# Shaping a minibinder against an Ordospora clathrin adaptor subunit

The target was the small subunit of a clathrin adaptor complex from Ordospora, or possibly one domain of it. Its site combined a helical surface bearing exposed hydrophobic side chains with a neighboring strand rich in basic residues.

Target sequence: MIKKIYGFSSSGETRLKRTYESSLSDEDIKEIVLSHVEKNIVDGKQMVVFNRFGDIFIAFVAENENGMYVLSLINNLMSIYDRFFSKVCELHFIYNFKETHLILDNYIVNGKCISSDAFEVIKQVECMR

Starting minibinder, 63 residues: QRSAEEKKREIAKLKDQLEALEEFVEDGEYDDPDDDGDVDYLFDIISKIKKRIKEIEEELEEN

Predicted structure:
Amino acid sequence: MIKKIYGFSSSGETRLKRTYESSLSDEDIKEIVLSHVEKNIVDGKQMVVFNRFGDIFIAFVAENENGMYVLSLINNLMSIYDRFFSKVCELHFIYNFKETHLILDNYIVNGKCISSDAFEVIKQVECMR
Amino acid sequence: QRSAEEKKREIAKLKDQLEALEEFVEDGEYDDPDDDGDVDYLFDIISKIKKRIKEIEEELEEN
Repeated sequence: MIKKIYGFSSSGETRLKRTYESSLSDEDIKEIVLSHVEKNIVDGKQMVVFNRFGDIFIAFVAENENGMYVLSLINNLMSIYDRFFSKVCELHFIYNFKETHLILDNYIVNGKCISSDAFEVIKQVECMR
Repeated sequence: QRSAEEKKREIAKLKDQLEALEEFVEDGEYDDPDDDGDVDYLFDIISKIKKRIKEIEEELEEN
């Protein structure tokens, strides 16, 4: 189960946030990610999986999931954003808050990925705009 | 440099973002009811959008 999605800038500012179940704090996630910049998966009671996309880090906090699967969810989410925005950047998470959260909510529901098809996710979001 | 019509369209889009965000806050869909940081995050985004609208409005006044 994905418990939390947390995106933040290299300066530590929140850019994307969804909590499905109580988990690690924003500050704990940032500390883990920034202490382990050479990794993508940090094991623990709750596993932290993350990747860097330009000036943005995207982290998923997961429990009872395969780390490589969770990493693929992160990479696919960012691929969806890149397709929707024709190359997503930090400012989209500020000034296009509606779209960034609609995309996320059509991708993962209650900590579970509900669609692996980027075109399906984007189509649903464009119908709801 | 953007035209006045493009700037006005950006303002309208930002106001739509602001309305959607304020509606999200009013519905009480906080991720964690014990974490006041979620409220602060949402209000920070609201503030940034309002500031951007003001900046574009000032650009229209200067032209």

None of these binders was made or assayed; all structures and outcomes were computed.

Initially, two binder helices covered target Ile94, Tyr95 and Phe97, while binder aspartates paired with target Lys17 and Lys98. Each mutant was compared with the parent sequence, meaning the best design up to that point.

## 1. Y41D+I49M

Y41D+I49M was predicted to weaken binding greatly and was discarded. Binder Tyr41 had rested against target Thr14, Arg15, Lys17 and Phe97, whereas binder Ile49 only grazed the surface. The mutant could not be placed reliably. Trading a broad ring for a short carboxylate was the likelier cause, though neither replacement was tried alone.

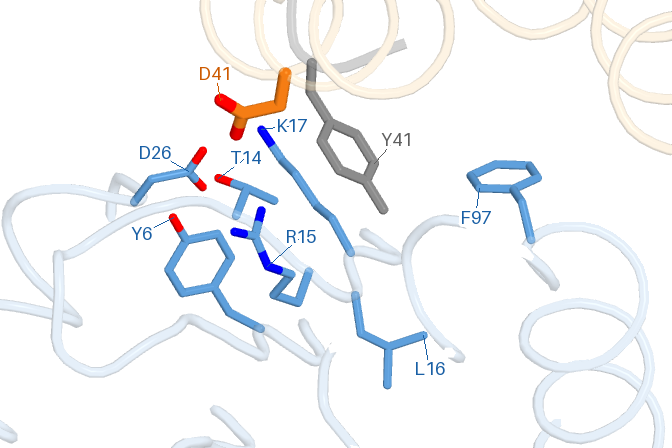
Y41D laid onto the parent's pose, with the old side chain gray, the new one orange, and target residues including Lys17 and Phe97 blue. Each close-up shows one of several predicted models, with close polar atoms joined by dashes; some don't hold up in repeat predictions, and the text doesn't count them.

## 2. Q17N

Q17N was expected to help and entered the parent sequence. Like glutamine, asparagine on the first helix hydrogen-bonded to target Glu99 and the backbone of Phe97 and Lys98, but its packing shifted from target Tyr95 to Lys98. The shorter amide may have held those bonds with less flexibility to lose.

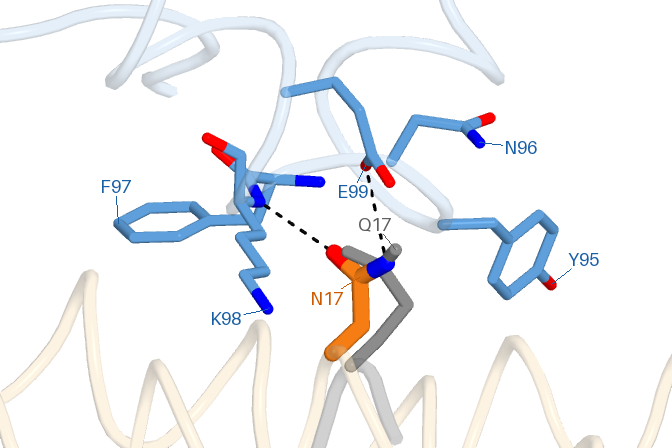
Q17N beside target Asn96, Phe97, Lys98 and Glu99.

## 3. I45F

Predicted affinity was far lower with I45F, which was rejected. Binder Ile45, on the second helix, had nestled against target Ile94 and Phe97. No dependable bound arrangement emerged with phenylalanine, suggesting that its ring was too bulky for this hydrophobic spot.

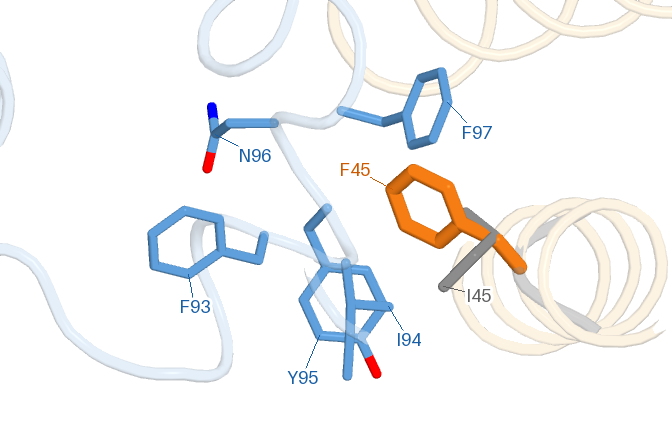
I45F laid onto the parent's pose near target Ile94 and Phe97.

## 4. F24M+D31M

F24M+D31M was predicted to strengthen binding, and both replacements were kept. Binder Phe24 had only brushed target Arg18, whereas flexible methionine reached target Phe97. Binder position 31 made no lasting contact before or after, but neighboring Tyr30 gained a hydrogen bond to target Asp105. Either replacement could have contributed.

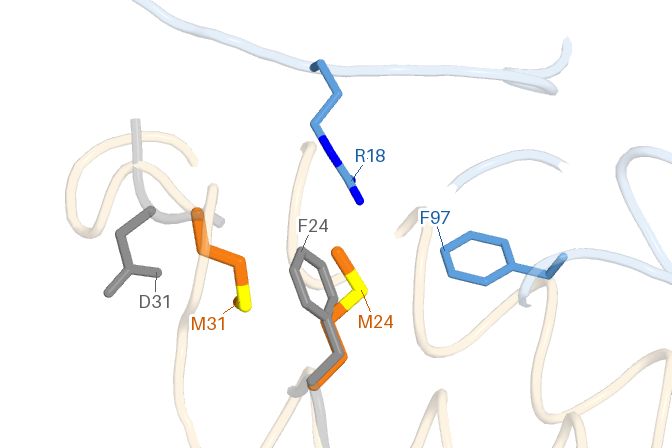
F24M+D31M with target Arg18 and Phe97.

## 5. K48L+I49L

K48L+I49L left predicted affinity about level and was not adopted. The leucines preserved packing against target Ile94 and Tyr95, respectively. Removing binder Lys48's positive charge from beside target Arg15 brought no evident benefit in this pairing.

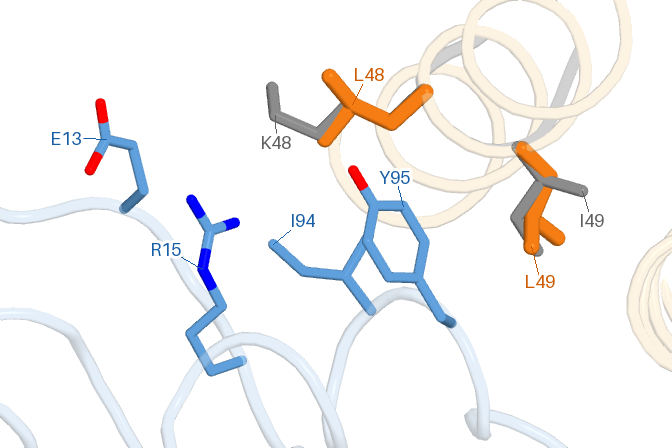
K48L+I49L near target Arg15, Ile94 and Tyr95.

## 6. D44N

D44N was expected to hurt, so the aspartate stayed. Binder Asp44 had sat near the similarly charged target Glu13, and asparagine formed no persistent contact. Relieving repulsion would ordinarily be favorable, so the contacts did not explain this result.

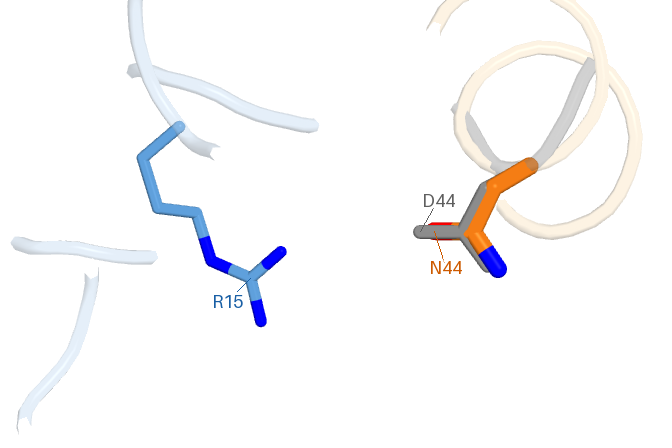
D44N near target Arg15.

## 7. L14I

The L14I mutant was less likely to bind, by the model, and was dropped. Binder Leu14 had leaned on target Tyr95, a contact isoleucine failed to hold. These side chains are equal in size, so the branch position probably mattered.

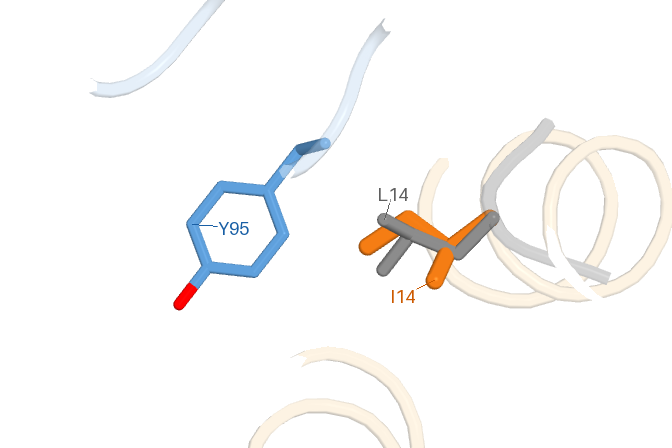
L14I beside target Tyr95.

## 8. Y30T

Y30T made little difference to predicted binding and was not retained. Tyr30, in the binder's loop, had lain against target Arg18 and hydrogen-bonded to target Asp105. Threonine did neither, suggesting that these contacts added little net stability.

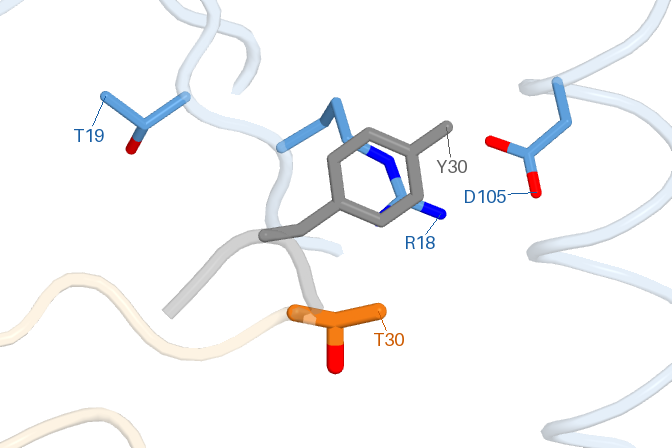
Y30T with target Arg18, Thr19 and Asp105.

## 9. N17E+D38I

Predicted affinity was lower for N17E+D38I, and the parent sequence stood. Binder Glu17 lost the hydrogen bonds to target Glu99 and the Phe97 backbone, and brought its negative charge near Glu99. Binder Ile38 still touched target Lys17 but could not keep aspartate's salt bridge. Binder Asp16 also lost its pairing with target Lys98. New hydrogen bonds from the binder's loop apparently did not compensate.

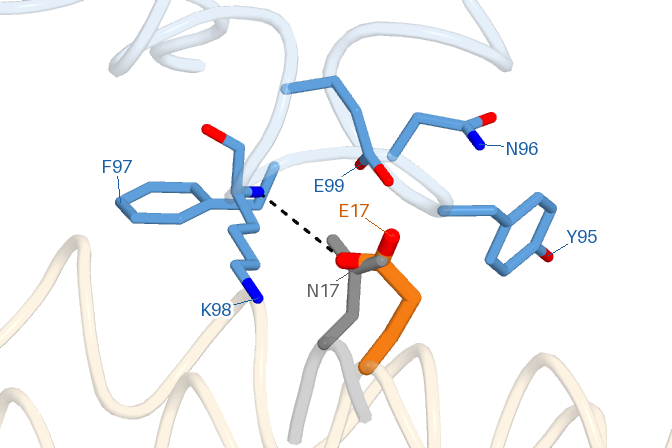
N17E among target Tyr95, Phe97, Lys98 and Glu99.

## 10. Y41A+K48E

Y41A+K48E was predicted to weaken binding and was set aside. Binder Tyr41 had spanned strand and helix, hydrogen-bonding to target His101 and the Arg15 backbone; alanine reached only target Thr14. Binder Glu48 also gave up most of lysine's packing against target Ile94. The missing ring plausibly mattered, although its effect was not isolated.

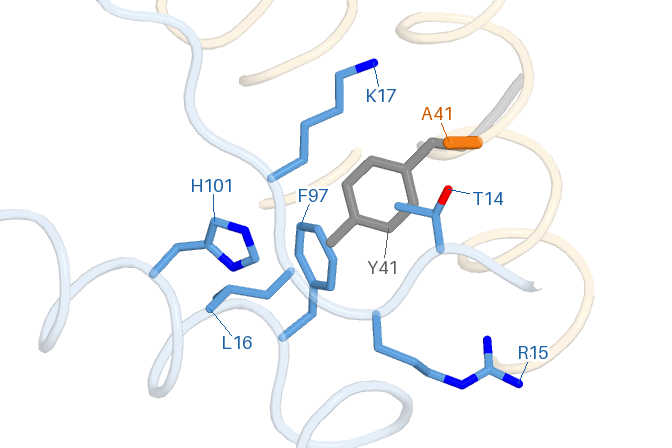
Y41A with target Thr14, Arg15, Phe97 and His101.

## 11. L14A+D16F

L14A+D16F was expected to hurt badly and went no further. Binder Leu14's packing against target Tyr95 and binder Asp16's salt bridge to target Lys98 both vanished, and neither new side chain found a stable partner. Binder Asn17 also shed hydrogen bonds, suggesting that this stretch of helix had loosened.

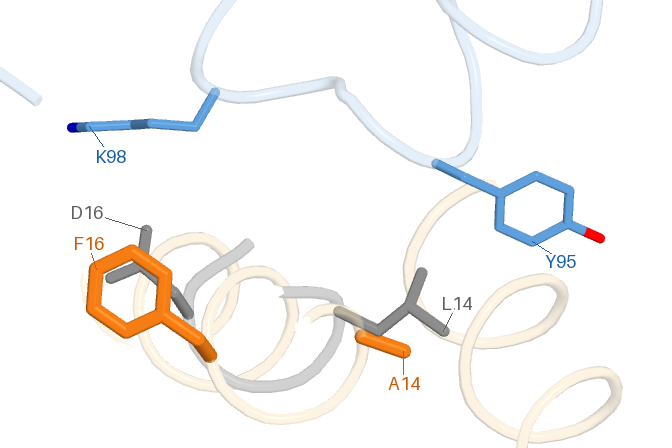
L14A+D16F beside target Tyr95 and Lys98.

## 12. D16E+L21A

Predicted affinity was higher for D16E+L21A, which became the parent sequence. Binder Glu16 kept the salt bridge to target Lys98 without aspartate's closeness to target Glu99. Binder Ala21 still met target Phe97, now joined by binder Ala20. Binder Asn17 exchanged its hydrogen bond to target Glu99 for one to the Tyr95 backbone, while binder Tyr41 lost its bond to target Arg15. Together, a longer acid and a smaller hydrophobic residue may have seated the helix better.

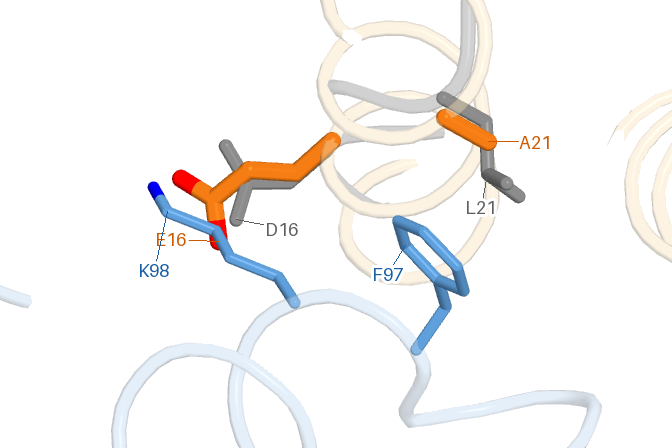
D16E+L21A beside target Phe97 and Lys98.

## 13. K13Y+G37A

K13Y+G37A was predicted to be roughly neutral and was left out. Binder Lys13 had scarcely reached target Asn96 and Glu99, while tyrosine packed against and hydrogen-bonded to both. Binder position 37 only skimmed target Lys17 and Asp26 either way.

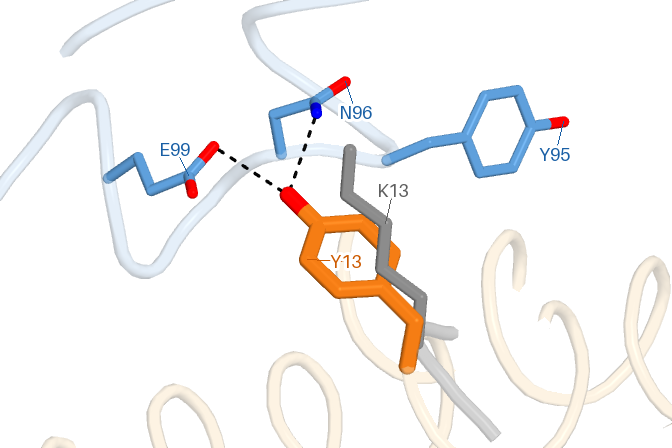
K13Y near target Tyr95, Asn96 and Glu99.

## 14. G37A

G37A alone left modelled binding essentially unchanged, and glycine remained. The added methyl group hardly engaged target Lys17 or Asp26. Binder Asp35 lost salt bridges to target Lys4 and Lys17, and binder Ala20 slipped off target Phe97, without apparent cost.

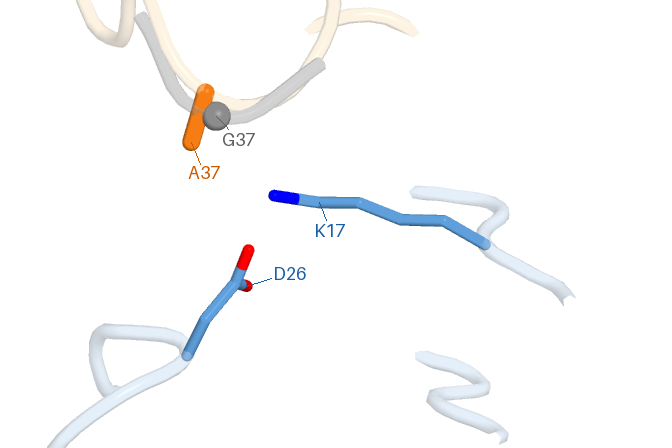
G37A near target Lys17 and Asp26.

## 15. Y30W

By the model, Y30W made binding less likely, and it was rejected. Binder Tyr30 now lay against target Arg18 and Tyr20, with a backbone-to-backbone hydrogen bond to target Thr19. Tryptophan kept only the Arg18 contact, and binder Ala20 left target Phe97. Since threonine had been tolerated in an earlier parent sequence, excess bulk seemed likelier than a need for tyrosine.

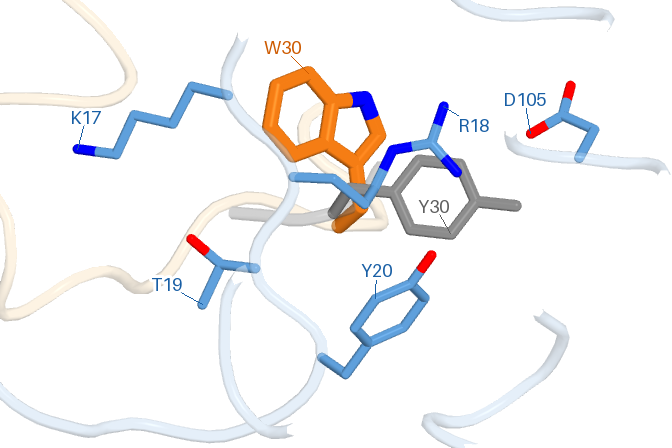
Y30W with target Arg18, Thr19 and Tyr20.

## 16. K13Y+R52K

K13Y+R52K was expected neither to help nor to hurt, and was not kept. Binder Tyr13 again added hydrogen bonds to target Asn96 and Glu99. Binder Lys52 lay along target Tyr95 as arginine had, suggesting that either long side chain could serve.

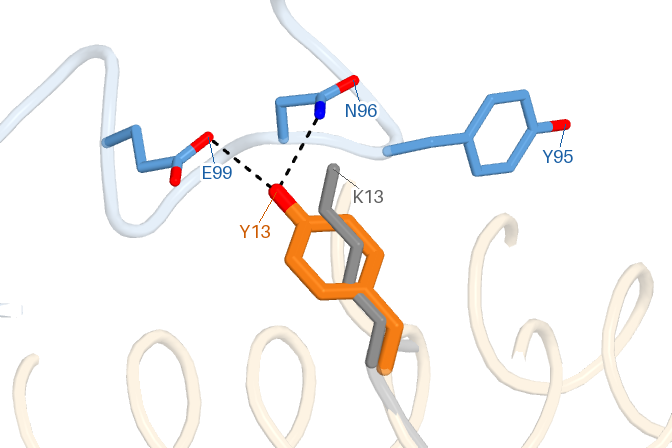
K13Y beside target Asn96 and Glu99.

## 17. I49L+E57Q

Predicted affinity held about steady with I49L+E57Q, leaving the parent sequence in place. Binder Leu49 met target Tyr95 more fully than isoleucine had, but binder Asn17 lost its packing there. Binder position 57 had no consistent target partner before or after.

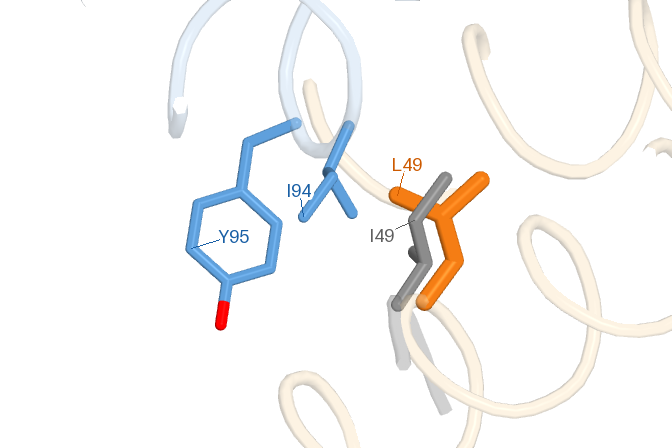
I49L beside target Ile94 and Tyr95.

## 18. K13Y

K13Y alone had no clear effect on predicted binding and was not carried forward. Tyrosine again replaced lysine's glancing touch with packing and hydrogen bonds at target Asn96 and Glu99, while binder Asn17 lost packing against target Tyr95. The new bonds may merely have replaced bonds to water.

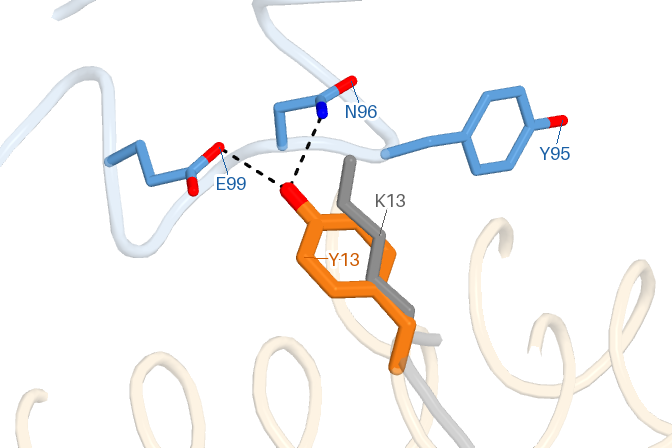
K13Y with target Tyr95, Asn96 and Glu99.

## What the target wants from a binder

The best design carried D16E+Q17N+L21A+F24M+D31M. Its predicted affinity was far higher than that of the starting design, and its interface was modelled with confidence.

Final sequence: QRSAEEKKREIAKLKENLEAAEEMVEDGEYMDPDDDGDVDYLFDIISKIKKRIKEIEEELEEN

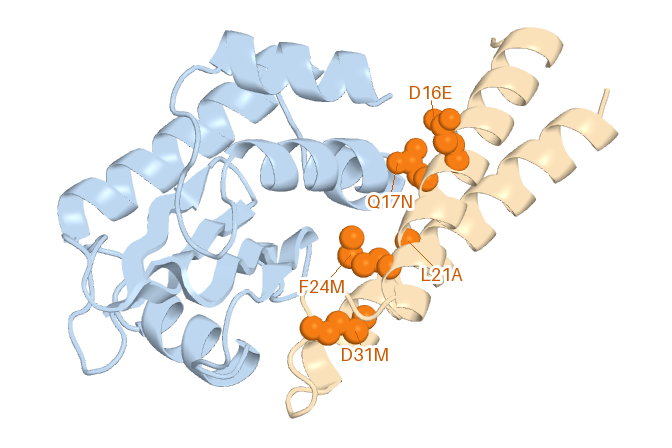
The final complex, with the target pale blue, the binder pale orange, and side chains differing from the start as orange spheres.

The predictions favored closely fitted hydrophobic cover for target Ile94, Tyr95 and Phe97. Binder Leu14 and Ile45 were preferred over the alternatives tried, and Ala20, Ala21, Met24 and Leu42 also lined Phe97, although Ala21 and Met24 each arrived with another replacement. Binder Tyr41 supplied a broad ring linking the target's strand and helix.

Around that core, the predictions favored a short amide at binder position 17 for the target backbone, and acids at positions 16 and 38 facing target Lys98 and Lys17. They disfavored isoleucine at binder position 14, tryptophan at 30, asparagine at 44 and phenylalanine at 45, along with combinations that shrank Tyr41, removed those acids or placed an acid at 17. Extra contacts from binder positions 13 and 49 brought no predicted gain.